# A nanobody against a DUF960 protein

The starting design is a nanobody that lays its first two binding loops, CDR1 and CDR2, across a helix and a neighbouring strand of the DUF960 domain-containing protein from Butyricicoccus pullicaecorum. Nothing here has been made or assayed, so every structure and outcome is a computed prediction.

Target: MKPRYITCGIQTTIPPWLQTLLWYMRDSMEVSERDYLQIFHLSCDGDRQRIEHTQEQPEYKHIVTIPGEQPVEVKVYIIEDPDHITMLLADEY

Starting nanobody: QVQLQESGGGLVQAGGSLRLSCAASGSVNPLTVMGWYRQAPGKQREFVAISVATITFYAGSVKGRFTISRDNAKNTVYLQMNSLEPEDTAVYYCNVDDGITQYWGQGTQVTVSA

Numbering runs sequentially along each chain, without an antibody scheme. The binder's Pro30, Leu31, Ala53 and Thr54 surround the target's helical Tyr24, while Ile55 rests on the target's Thr20. Binder residues Val33, Ile50 and framework Phe47 cover the strand at Ile66 and Pro67, and Phe57 spans the target's Trp17 and Ile66. In CDR3, Asp97 forms a salt bridge with the target's Arg48.

Each mutant alters the binder and is compared with the incumbent, the best design so far.

## CDR2 between helix and strand

The mutant combining Val52Leu and Thr54Tyr ranks lower than the start. Both larger CDR2 side chains gain packing, on the target's Leu21 and Thr20 respectively, but the binder's Val33 and Ile55 lose theirs. The added bulk may shift the loop.

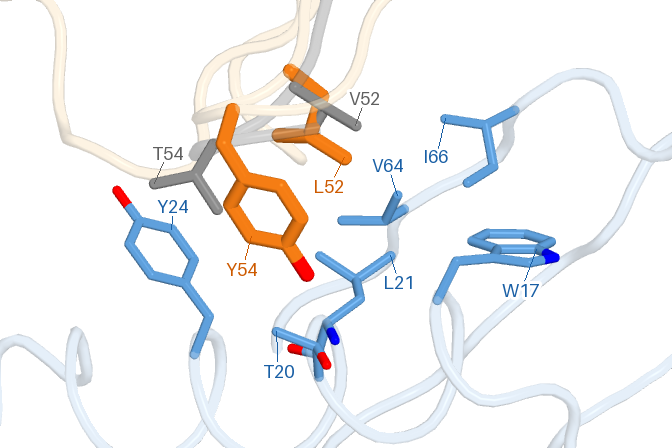
Val52Leu and Thr54Tyr near the target's Thr20, Leu21 and Tyr24, with old side chains gray, new ones orange and target residues blue. These views use one predicted model apiece and draw its polar contacts as dashes; the discussion ignores those that don't recur across predictions.

With Phe57Glu and Asp97Gly, predicted binding is far weaker, and no reliable pose emerges. A charge replaces the ring that covered the target's Trp17 and Ile66, and the salt bridge's acid disappears. Either could be costly.

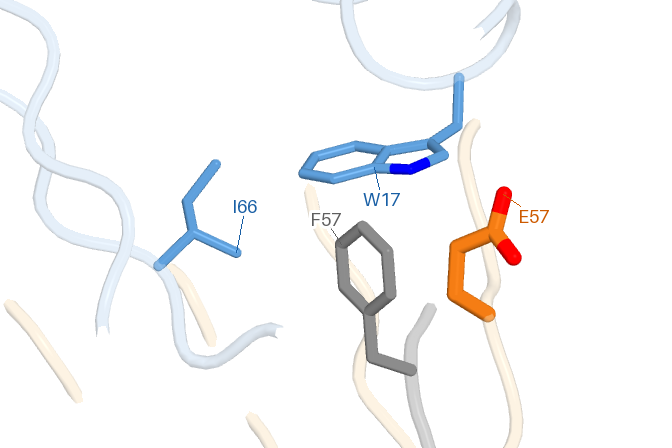
Phe57Glu beside the target's Trp17 and Ile66.

Ile50Val with Val52Tyr ranks much lower. Tyrosine reaches the target's Leu21, Val64 and Ile66 and hydrogen-bonds to His62. However, the shortened residue 50 releases Ile66, and the binder's Val33 and Ile55 again lose their packing. New contacts at one position can evidently accompany a poorer overall fit.

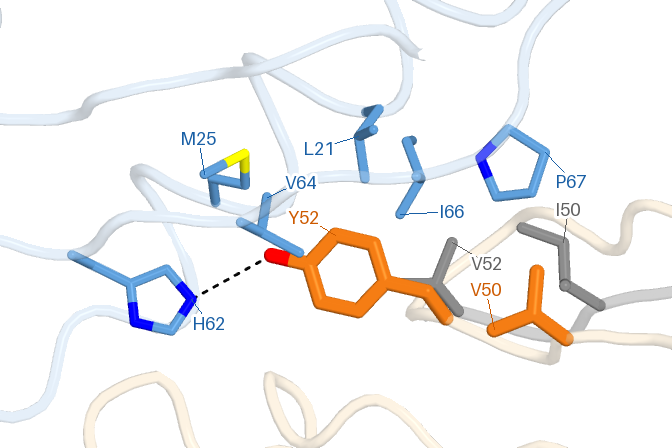
Ile50Val and Val52Tyr among the target's Leu21, His62, Val64, Ile66 and Pro67.

## CDR1 and the surface around Tyr24

A mutant carrying Leu31Glu, Ile50Leu and Asp97Arg is expected to be a far weaker binder, and cannot be placed with confidence. Leu31 had nestled against the target's Tyr24, Met25 and His62, where a carboxylate would probably lose favorable contact with water. Arginine at 97 could also repel the target's Arg48.

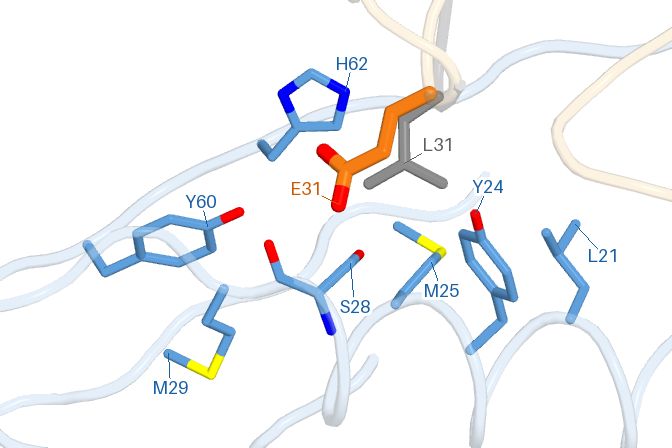
Leu31Glu, overlaid on the earlier pose, near the target's Tyr24, Met25 and His62.

Pro30Val and Val33Met together rank far lower. Valine only grazes the target's Tyr24, where proline packed, and methionine leaves Ile66 to brush Thr65. Both remain hydrophobic, which suggests that shape matters as well as chemistry.

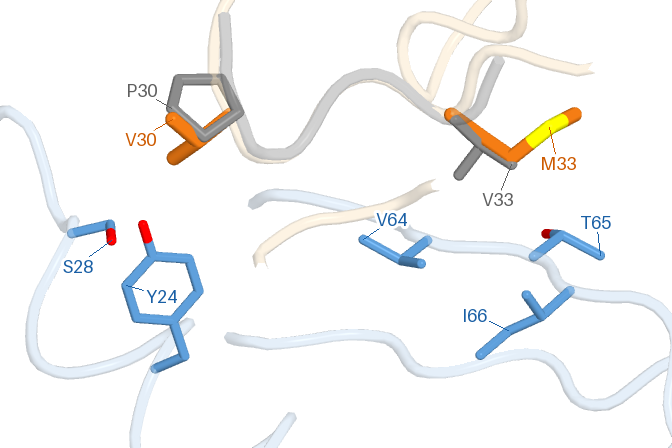
Pro30Val and Val33Met with the target's Tyr24, Thr65 and Ile66.

Predicted binding is much weaker for Leu31Lys with Ile55Arg, which yields no dependable pose. Two aliphatic side chains that lay on the target's helix, around Tyr24 and Thr20, become long and positive. This largely nonpolar surface probably offers their charges little compensation.

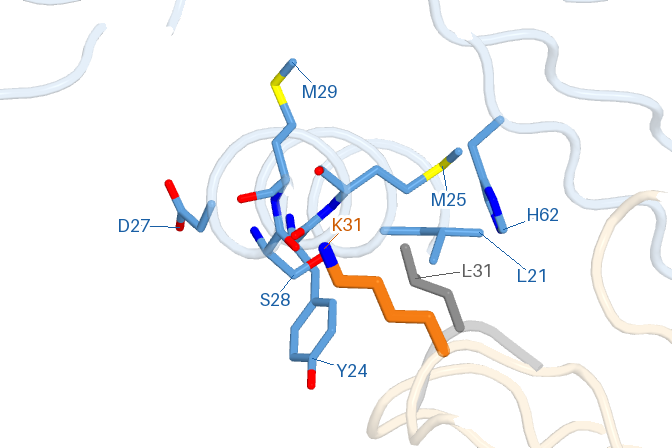
Leu31Lys, overlaid on the earlier pose, near the target's Tyr24, Met25 and His62.

Asp98Asn with Ile100Thr ranks about level with the incumbent, which stays. In CDR3, residue 98 skims the target's His62 before and after, and residue 100 has no lasting contact, so little is at stake.

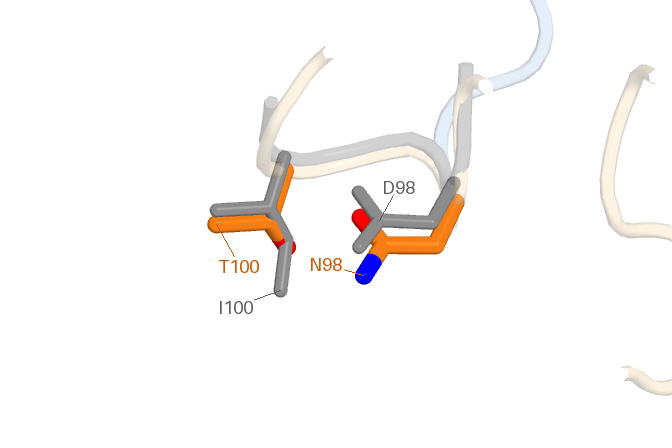
Asp98Asn and Ile100Thr, with no target residue near enough to draw.

The pair Leu31Ile and Ala53Leu ranks far lower. Isoleucine, branching nearer the backbone, keeps the target's Tyr24 and His62 but misses Met25. Leucine at 53 adds the target's Leu21, yet the binder's Ile55 comes off Thr20, perhaps through crowding.

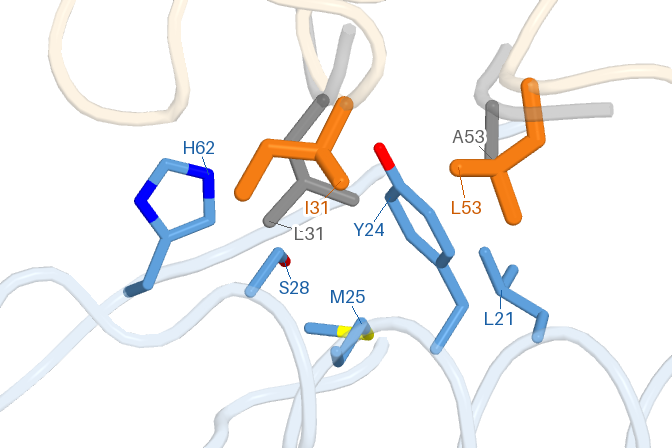
Leu31Ile and Ala53Leu against the target's Leu21, Tyr24, Met25 and His62.

## The CDR2 turn on the helix

Thr54Ser plus Ile55Phe is expected to be a much weaker binder. Phenylalanine spreads over the target's Trp17, Thr20 and Leu21, and the binder's Gly99 gains a backbone hydrogen bond to Ile63. Against that, serine, lacking threonine's methyl, loses the target's Tyr24, and the binder's Val33 leaves Ile66. The losses seem to matter more.

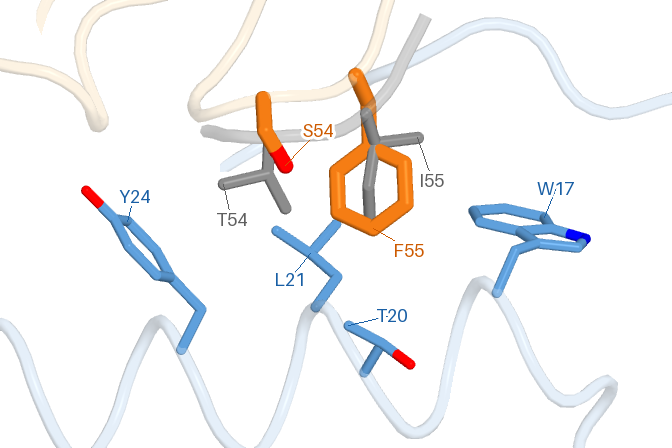
Thr54Ser and Ile55Phe along the target's Trp17, Thr20, Leu21 and Tyr24.

Ala53Pro with Phe57Tyr ranks much lower and has no trustworthy pose. Proline restricts the backbone beside the target's Tyr24, while tyrosine brings a hydroxyl to the ring that lay on Trp17 and Ile66. Their effects cannot be separated.

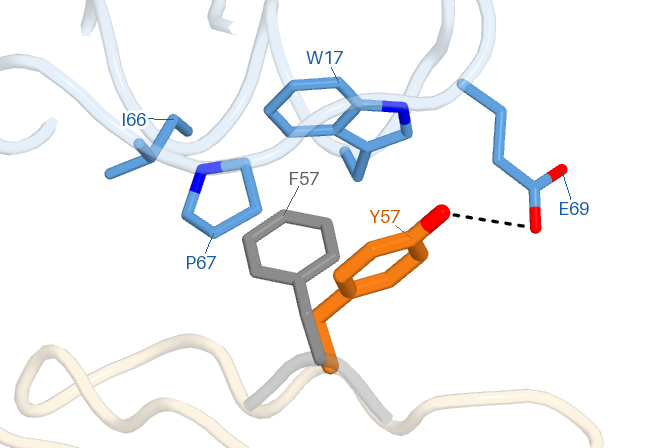
Phe57Tyr near the target's Trp17, Ile66 and Pro67.

For Asn29Ser with Ala53Gly, predicted binding is stronger, and this mutant becomes the incumbent. Residue 29 stays clear of the target, and glycine gives up most of alanine's contact with Tyr24. The binder's Val52 now packs on the target's Leu21, and Pro30 trades its packing on Tyr24 for a backbone hydrogen bond. Removing a methyl may let CDR2 settle closer, though neither change is tested alone.

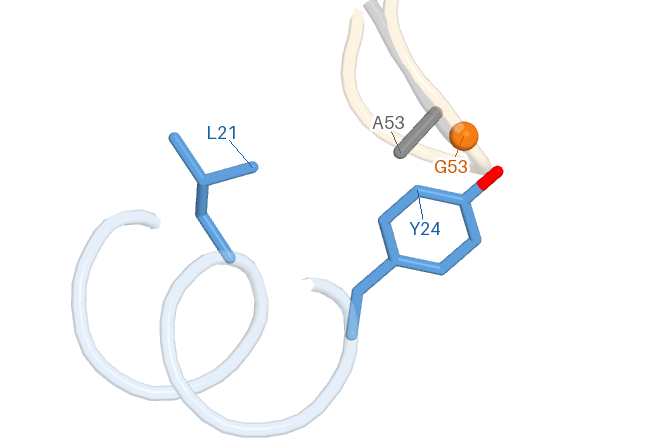
Ala53Gly beside the target's Leu21 and Tyr24.

## The strand and its border with the helix

Leu31Val, Asp98Glu and Gly99Arg together rank far lower than the new incumbent. The shorter valine loses the target's Ser28, which Leu31 now reaches. Glutamate drifts from the target's His62, and arginine merely skims His62 and Ile63. The binder's Val33 and Ile100 gain some strand packing, apparently too little to compensate.

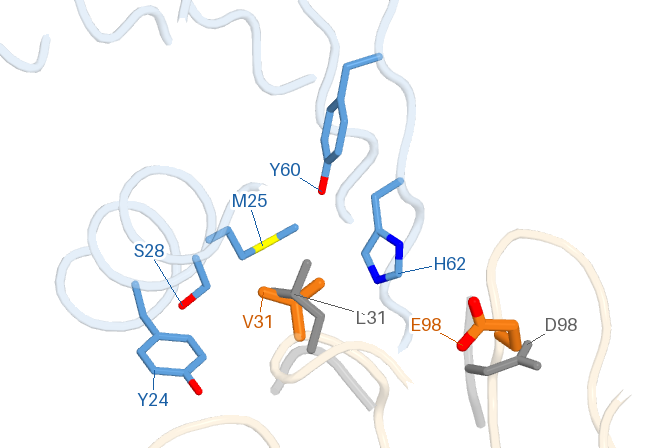
Leu31Val and Asp98Glu with the target's Tyr24, Met25, Ser28 and His62.

Combining Val33Ile, Val52Trp and Phe57Asn makes predicted binding far weaker and leaves the pose uncertain. Tryptophan may be too large for valine's place against the target's Leu21, and polar asparagine seems a poor cover for Trp17 and Ile66.

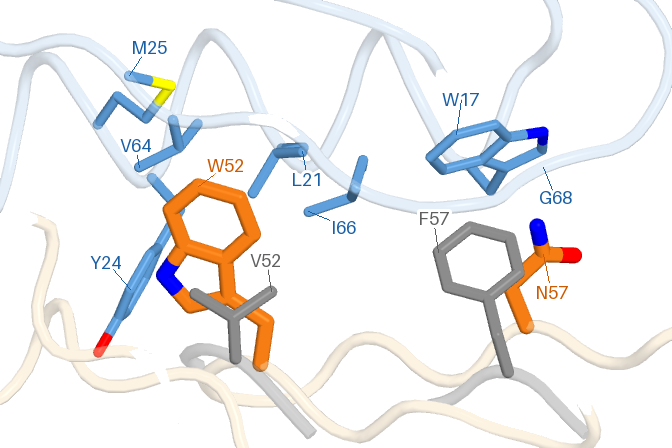
Val52Trp and Phe57Asn near the target's Trp17, Leu21, Val64 and Ile66.

The mutant with Val28Ile, Val33Ile and Gly53Ala ranks much lower. Residue 28 remains out of contact, and residue 33 keeps the target's Ile66. Alanine packs on the target's Tyr24 again, while the binder's Pro30 loses its hydrogen bond there. These modest differences hardly explain so large a drop.

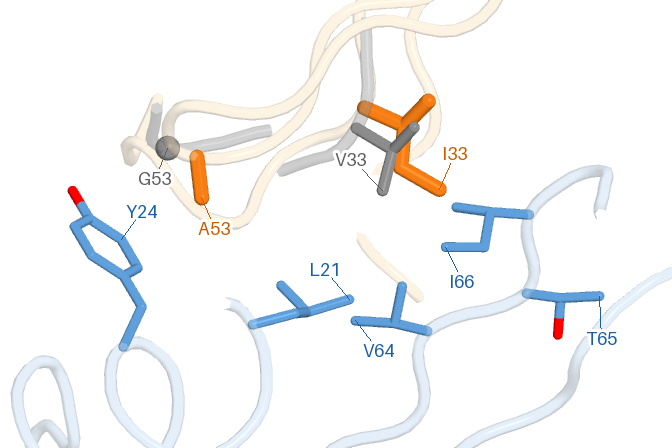
Val33Ile and Gly53Ala with the target's Tyr24 and Ile66.

## The helix face and the edge at Arg48

Thr54Pro with Gln102Glu is expected to be a stronger binder and takes over as the incumbent. Threonine had only brushed the target's Thr20, whereas proline packs on Thr20 and Tyr24, and the binder's Ile55 gains Trp17. Proline may both supply nonpolar surface and steady the turn. In CDR3, Glu102 only grazes the target's Arg48, as glutamine did, although its charge is complementary.

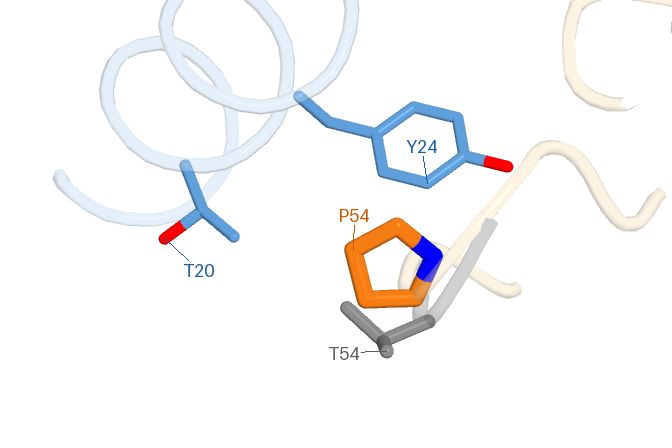
Thr54Pro against the target's Thr20 and Tyr24.

Pro30Leu, Pro54Asn and Asp97Pro rank far lower together, without a credible pose. Both prolines facing the target's Tyr24 are gone, possibly loosening their loops. Asp97, by now only marginally touching the target's Arg48, gives way to a residue that could distort CDR3.

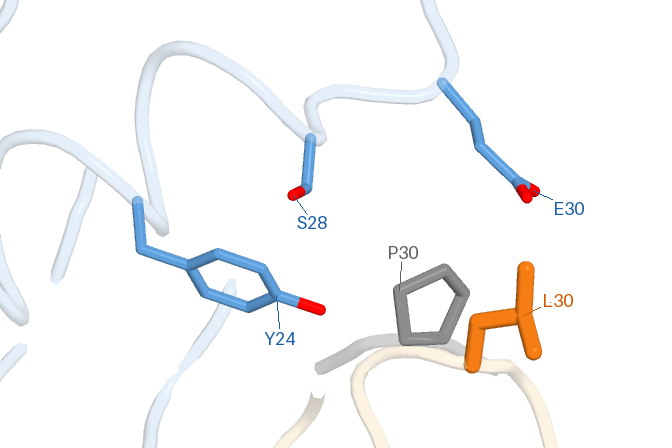
Pro30Leu near the target's Tyr24, Ser28 and Glu30.

Predicted binding is also much weaker with Val33Tyr and Asp97Leu, and no convincing complex forms. A large ring may not fit where valine met the target's Ile66, and leucine removes a negative charge near Arg48.

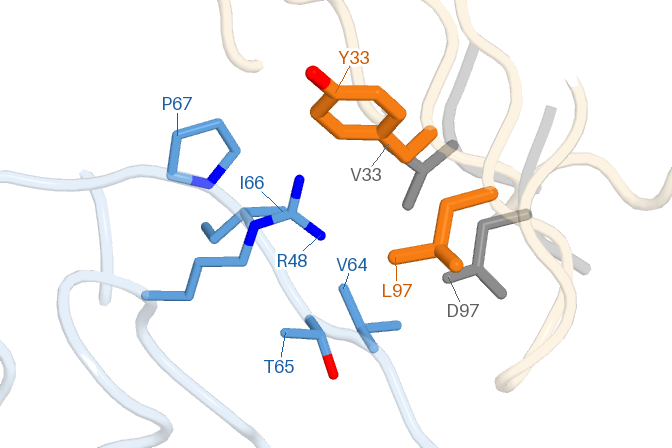
Val33Tyr and Asp97Leu near the target's Arg48, Val64 and Ile66.

Gly53Ala paired with Glu102Leu ranks far lower. Alanine makes a backbone hydrogen bond to the target's Tyr24, but the binder's Pro54 slips off Thr20, and leucine loses touch with Arg48. This fits a preference for glycine at 53, although the lost charge may contribute.

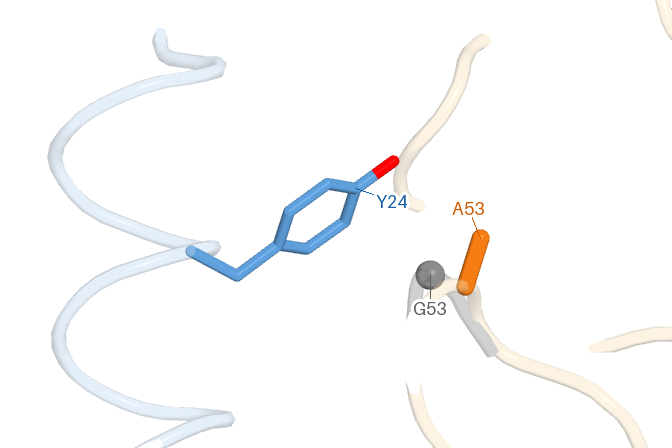
Gly53Ala next to the target's Tyr24.

Thr32Asn, Phe57Leu and Thr101Asn give a mutant that ranks higher and replaces the incumbent. Phe57 had retained only the target's Trp17, whereas leucine packs on both Trp17 and Ile66. Asn32 newly brushes the target's His62, and residue 101 stays out of contact. Elsewhere, the binder's Leu31 gains a backbone hydrogen bond to His62, Glu102 forms a salt bridge with Arg48, and Pro30 returns from hydrogen bonding to packing on Tyr24. The three changes may let the whole binder sit better, and none can be credited alone.

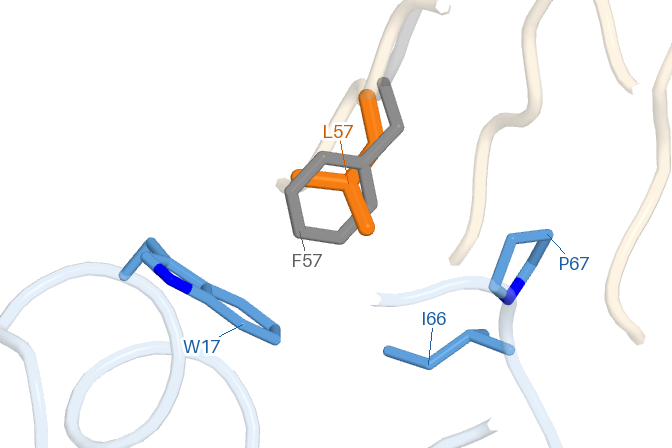
Phe57Leu by the target's Trp17, Ile66 and Pro67.

## The whole interface

That mutant is the best overall, carrying Asn29Ser, Thr32Asn, Ala53Gly, Thr54Pro, Phe57Leu, Thr101Asn and Gln102Glu. It ranks far higher than the start, and its interface is predicted with confidence.

Final nanobody: QVQLQESGGGLVQAGGSLRLSCAASGSVSPLNVMGWYRQAPGKQREFVAISVGPITLYAGSVKGRFTISRDNAKNTVYLQMNSLEPEDTAVYYCNVDDGINEYWGQGTQVTVSA

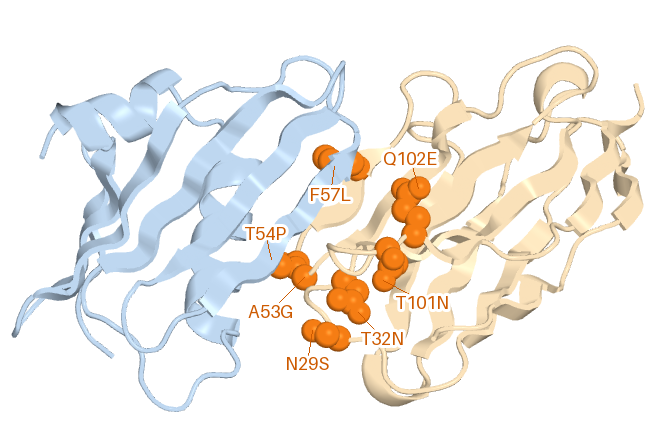
The final complex, with the target pale blue, the binder pale orange and side chains that differ from the start as orange spheres.

The predictions favor compact, nonpolar side chains on this target's helix. The binder's Pro30 and Pro54 flank Tyr24, Val52 meets Leu21, and Ile55 covers Trp17, Thr20 and Leu21, with glycine at 53 apparently leaving room. Binder residues Leu31 and Leu57 link helix to strand, the first from Tyr24, Met25 and Ser28 to His62, the second from Trp17 to Ile66. The binder's Val33, Phe47 and Ile50 cover the strand's Ile66 and Pro67. Charge appears to suit the edge, where an acidic CDR3 residue, here Glu102, pairs with the target's Arg48.

The predictions disfavor mutants with charges at binder positions 31, 55 or 57, larger side chains at 33, 52 or 53, or the loss of an acid near the target's Arg48. Since every mutant combines changes, these are inferences. They point toward side chains that fill their own space without dislodging their neighbours.